Mutating a minibinder against a bL12 C-terminal domain protein

The target is a eukaryotic protein containing the C-terminal domain of large ribosomal subunit protein bL12. Its site is a helical surface of hydrophobic and charged side chains.

Target sequence: MAMAMPAKGMSPGTTSASSAPPTETAPPVEKKEKTEFEVKLESFTPEGKIKVIKEVRSITNLGLKEAKELVEKAPIVVKSNVPKADAEAMKKQLEAAGAKVALE

Starting binder, 70 residues: SIRALIDRAIYYLEQFIKEGDFRYYYQTRNLVREIRRRVASGKDRLSDDDMEDFEIVMFVGEDEFRRRNQ

The two are predicted to dock like this:
């Protein structure tokens, strides 16, 4: 039943938001050299959890509750589209706190 | 000093997280209570960094305690 792909746009609530992002979500351009990285928190030591949360707050600008929840979801990407130099600095800081970090 | 109390609270909380022994949590809680008492009396002031660390200790300590008491 229903298919309703954009046949008639009868949803007035959404027209005010012509927030249909242009197709930027599908630029499958493979970068030949990696210039931006994802900082992935893979794990952390139990005794380093407090320091890791503090660093994640600084990196992400999240509140304490959100940063703690993010850290507890590891393995998880904490920040993406990070220039190489910044990503390496973040990795160093997190590793000093007792985390295992991958740059992807 | 109040910074030393915060550092000790962090240490005990780290041990609680690592080992799960509630005696470490109770030590953390006792230190948090003492820090609050000193600040309320006006005897000590918390710098912004000390306040951040203190807030982390309080929030994480209660959450870890709750998780282990389920």

Initially, binder helix 1 lies against target Pro46, Glu47, Lys49 and Ile50, while helix 3 covers target Ile50, Leu64 and basic residues including Lys54, Arg57 and Lys68. All structures and binding outcomes here are computed predictions, unsupported by experiment. Each candidate is made from the best design so far, called the reference.

1. Problem: Would the binder bind better or worse after Glu52Ile? Solution: Far worse, by prediction. Glu52, on helix 3, rests against target Lys54 and forms a salt bridge with target Arg57. Isoleucine cannot pair with that charge, a plausible cause, though the candidate has no reliable pose to inspect.

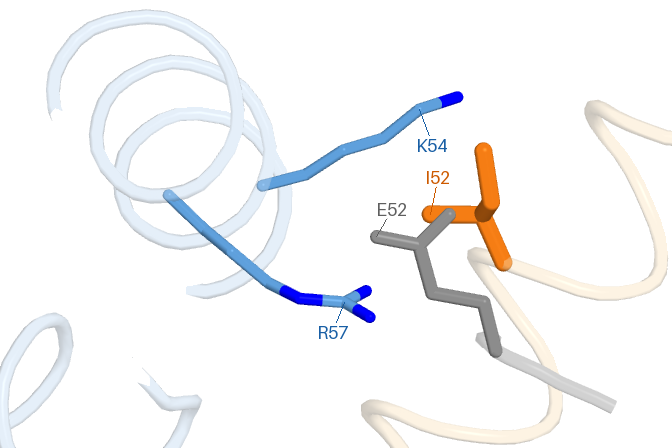
Glu52Ile beside target Lys54 and Arg57, with the old side chain gray, the new one orange and target residues blue. Dashes in these pictures mark polar contacts in a single prediction; the text goes by what most predictions agree on, which may be fewer bonds.

2. Problem: Does Leu13Phe with Asp63Ala weaken or strengthen the association? Solution: It is predicted to weaken it greatly. In the reference, Leu13 on helix 1 meets target Ile50, and Asp63 on helix 3 pairs with target Lys68. The candidate cannot be placed confidently; crowding by the ring or loss of the charge could be responsible.

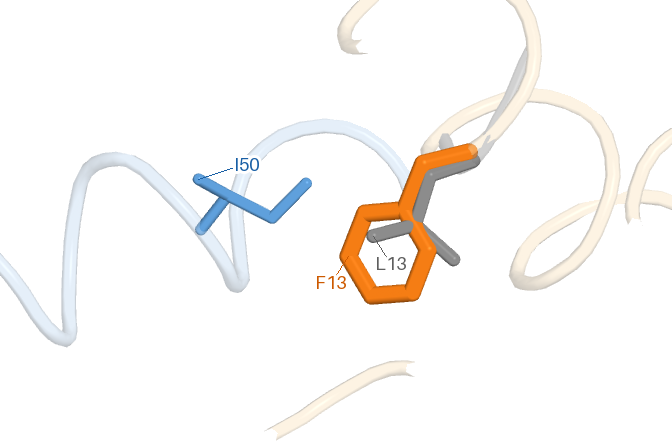
Leu13Phe near target Ile50, with the candidate laid onto the reference pose.

3. Problem: Predict the effect of Ile10Leu, Glu14Asn and Asp49Gly on complex formation. Solution: It is predicted to be disfavoured. Binder position 10 only grazes target Ile50 either way. Asn14 loosens the contact with target Glu47, and Gly49 gives up a salt bridge to target Lys54. Either loss could matter.

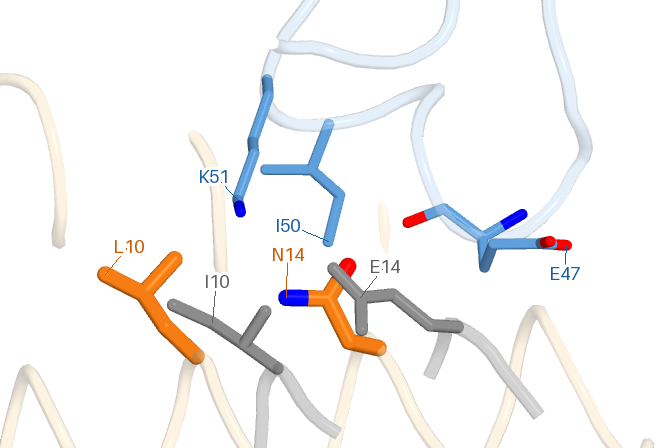
Glu14Asn and Ile10Leu near target Glu47, Ile50 and Lys51.

4. Problem: Would binding be better or worse after Ile17Trp and Val60Glu? Solution: Far worse, the prediction says. Ile17 sits against target Pro46, Lys49 and Ile50, and Val60 against target Lys68. No dependable pose emerges, so excess bulk at 17 and a poorly accommodated charge at 60 remain guesses.

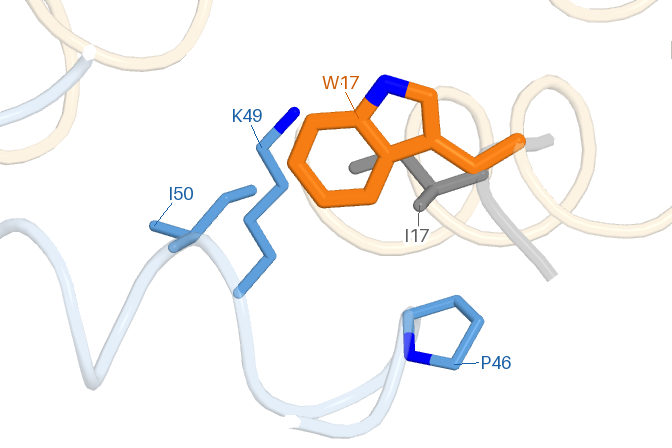
Ile17Trp beside target Pro46, Lys49 and Ile50.

5. Problem: Do Leu13Ala, Ala40Met and Phe59Val weaken or strengthen the association? Solution: They strengthen the modelled association, and this candidate becomes the reference. Ala13 largely withdraws from target Ile50, and position 40, on helix 2, has no lasting target contact. Val59 keeps target Leu64 and Lys68 but leaves Lys65. Binder Val60 now reaches target Lys49 and Ile50, and binder Lys18 reaches target Glu47, so the smaller side chains may together let the helices settle better.

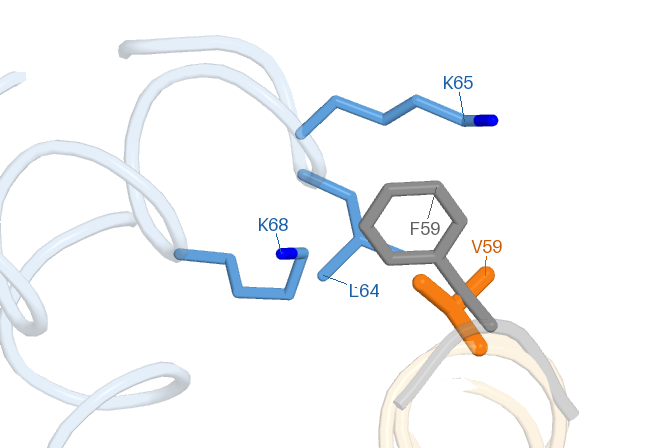
Phe59Val beside target Leu64, Lys65 and Lys68.

6. Problem: Predict how Lys18Leu and Glu52Asp affect complex formation. Solution: It is expected to be disfavoured. Leu18 still touches target Glu47. The shorter Asp52 keeps the salt bridge to target Arg57 but loses contact with target Lys54. Reduced reach at 52 or lost charge at 18 may explain the result.

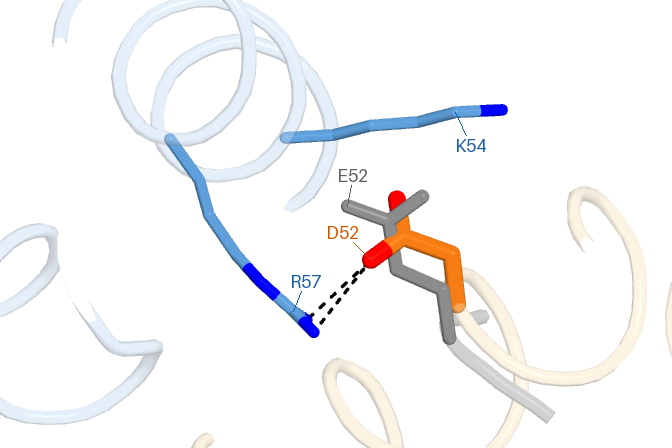
Glu52Asp beside target Lys54 and Arg57.

7. Problem: Would the binder bind better or worse after Glu14Lys, Asp50Glu and Met51Arg? Solution: Worse, as modelled. Glu14 leans on target Glu47 and pairs with target Lys51, whereas Lys14 only brushes the surface. Binder positions 50 and 51 make no steady target contact before or after, making the charge reversal the likeliest cause.

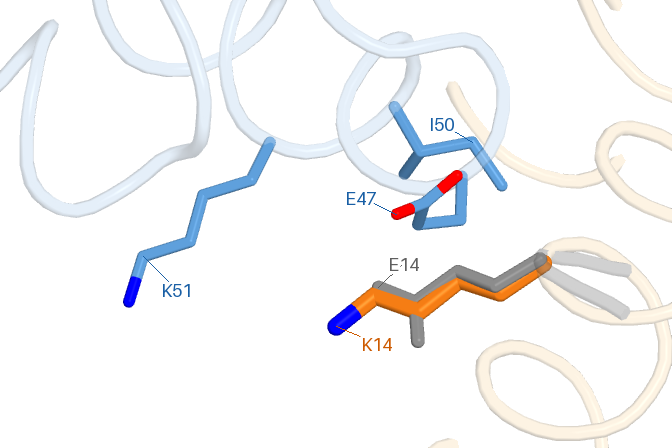
Glu14Lys near target Glu47, Ile50 and Lys51.

8. Problem: Does Lys18Met weaken or strengthen the association? Solution: It weakens the predicted association. Both side chains lie against target Glu47, but methionine is neutral. This suggests that a positive charge near that acid helps, consistent with the candidate carrying Leu18.

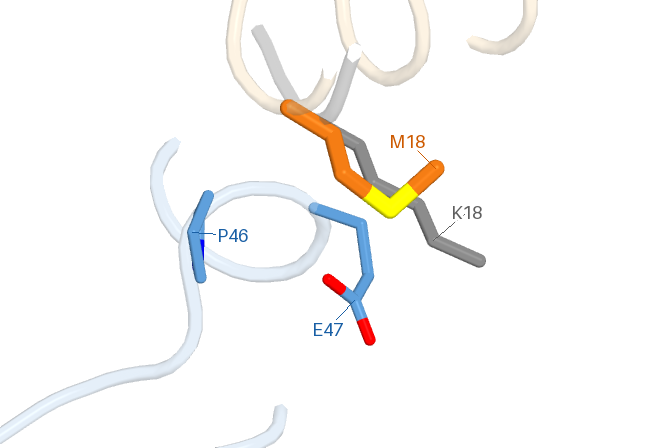
Lys18Met beside target Pro46 and Glu47.

9. Problem: Predict the effect of Glu14Asn alone on complex formation. Solution: It is predicted to be disfavoured. Asn14 retains contact with target Glu47, but the short, neutral amide loses the salt bridge to target Lys51, which probably contributes. Binder Arg67 also loses its pairing with target Glu72.

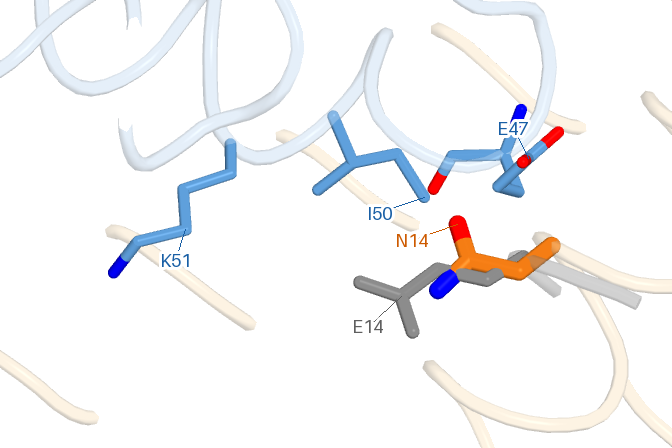
Glu14Asn near target Glu47, Ile50 and Lys51.

10. Problem: Would binding be better or worse after Glu14Ser and Ile56Thr? Solution: Neither; predicted binding is similar, and the reference stays. Ser14 loses the bridge to target Lys51 but hydrogen-bonds to the backbone of target Glu47. Thr56 keeps target Ile50 and Leu64, trades target Lys54 for Ile53, and hydrogen-bonds to target Arg57. The new hydroxyl bonds may offset the losses.

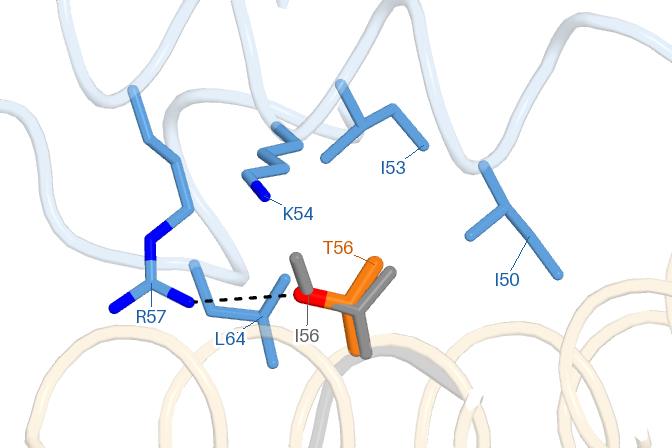
Ile56Thr among target Ile50, Ile53, Lys54, Arg57 and Leu64.

11. Problem: Does Ile17Leu weaken or strengthen the association? Solution: It is predicted to strengthen it, and Leu17 joins the reference. Ile17 touches target Pro46 and Ile50, while Leu17 keeps only the latter. The contacts do not explain the gain, though leucine generally suits a helix better than beta-branched isoleucine.

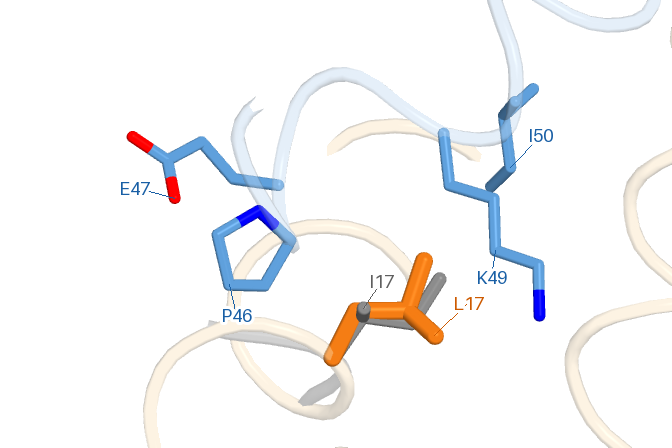
Ile17Leu near target Pro46, Glu47, Lys49 and Ile50.

12. Problem: Predict how Glu14Gln, Val59Ile and Arg67Lys affect complex formation. Solution: It is computed to be less favourable. Gln14 loses the bridge to target Lys51, while Ile59 keeps valine's partners. Unlike Arg67 in this reference, Lys67 pairs with target Glu72, but it also approaches positively charged target Lys49. The lost bridge and possible repulsion may outweigh the new pairing.

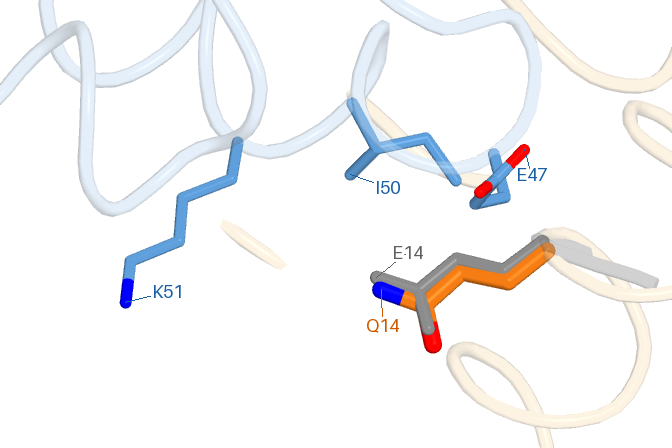
Glu14Gln near target Glu47, Ile50 and Lys51.

13. Problem: Would the binder bind better or worse after Asp49Trp and Asp53Gln? Solution: It is expected to bind far worse. Both helix 3 aspartates form salt bridges with target Lys54. Their neutral replacements still touch that lysine, suggesting that packing cannot substitute for charge here.

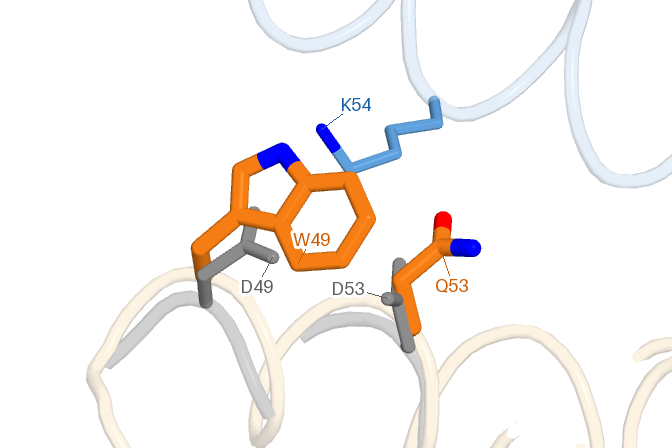
Asp49Trp and Asp53Gln around target Lys54.

14. Problem: Does Leu17Phe weaken or strengthen the association? Solution: It weakens the modelled association. The ring keeps target Ile50 and adds target Pro46 and Lys49, yet binder Glu14 loses its bridge to target Lys51. The extra bulk may disturb helix 1 enough to outweigh the added contacts.

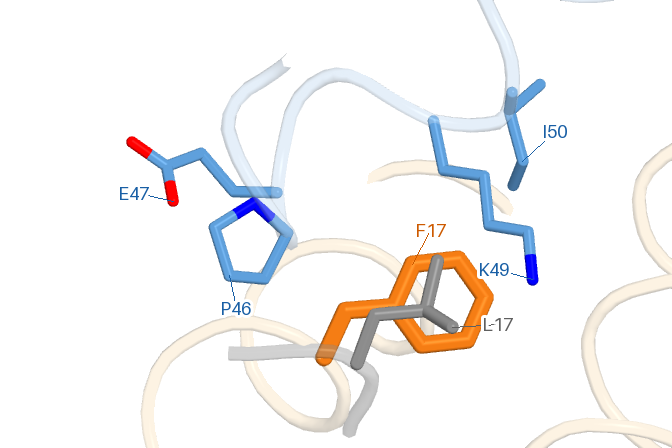
Leu17Phe near target Pro46, Glu47, Lys49 and Ile50.

15. Problem: Predict the effect of Asp50Glu and Gly61Ala on complex formation. Solution: It is predicted to be favoured, and both mutations enter the reference. Neither position steadily touches the target before or after, so contacts offer no explanation. Both replacements have higher helix propensity and may stabilise helix 3.

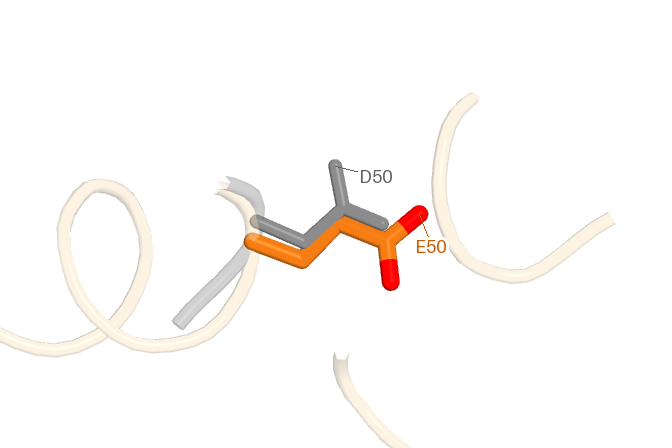
Asp50Glu, with no target residue close enough to be drawn.

16. Problem: Would binding be better or worse after Glu14Tyr, Leu17Trp and Glu52Gln? Solution: Far worse, by prediction. The pose shifts: Tyr14 meets target Phe44, Pro46 and Lys49, while Trp17 leaves target Ile50 for Phe44, Lys49 and Glu72. The salt bridges from binder positions 14 and 52 to target Lys51 and Arg57 disappear, and the new aromatic contacts apparently cannot compensate.

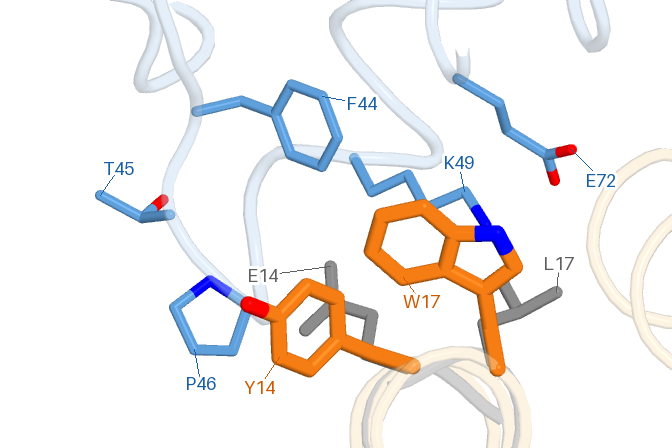
Glu14Tyr and Leu17Trp near target Phe44, Pro46, Lys49 and Glu72, with the old binder laid onto the new pose.

17. Problem: Does Glu14Tyr with Val59Met weaken or strengthen the association? Solution: It is predicted to weaken it greatly. Met59 keeps target Leu64 and Lys68, and Tyr14 touches target Glu47 but loses the bridge to Lys51. Binder Leu17 and Lys18 also lose their packing, suggesting that tyrosine unsettles helix 1, although Met59 may contribute.

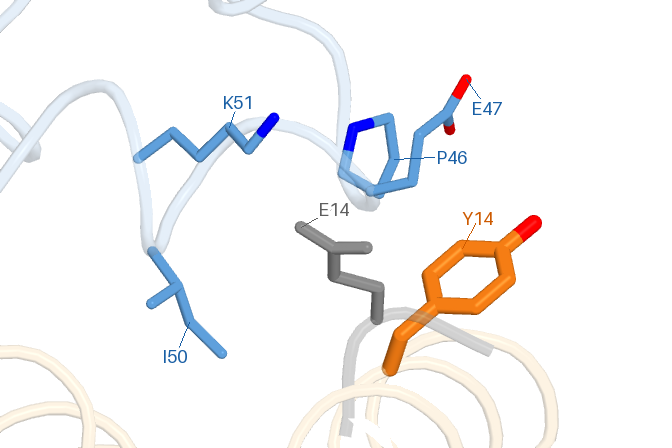
Glu14Tyr near target Pro46, Glu47, Ile50 and Lys51.

The best design overall is candidate 15, carrying Leu13Ala, Ile17Leu, Ala40Met, Asp50Glu, Phe59Val and Gly61Ala. Its interface is modelled confidently, and its predicted binding is far better than that of the starting binder.

Final sequence: SIRALIDRAIYYAEQFLKEGDFRYYYQTRNLVREIRRRVMSGKDRLSDDEMEDFEIVMVVAEDEFRRRNQ

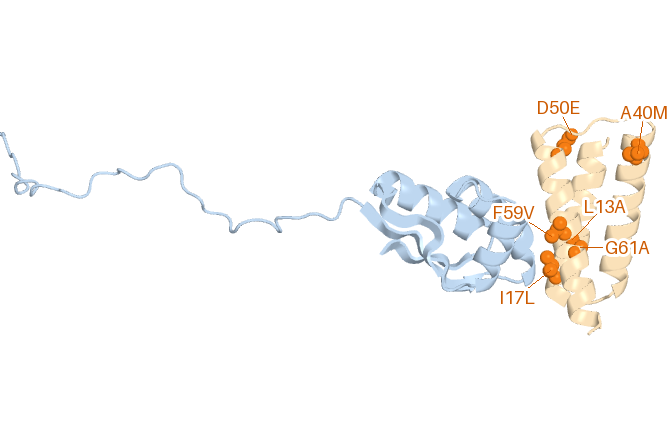
The final complex, with the target pale blue, the binder pale orange and side chains that differ from the start as orange spheres.

The predictions favour a binder with an aliphatic centre and complementary charges around it. Binder Leu17, Ile56, Val57 and Val60 cover target Ile50, while Ile56 and Val59 meet target Leu64. Helix 3 offers acids to the target's basic residues: Asp49 and Asp53 to Lys54, Glu52 to Arg57, and Asp63 to Lys68. On helix 1, Lys18 is favoured beside target Glu47, and Glu14 beside target Lys51, although Ser14 is tolerated together with Thr56. Helix-forming residues away from the interface may also help. The predictions argue against removing the helix 3 interface acids, reversing the charge at binder position 14, or placing aromatic rings at binder positions 13, 14 and 17, though only at 17 is a ring tested alone.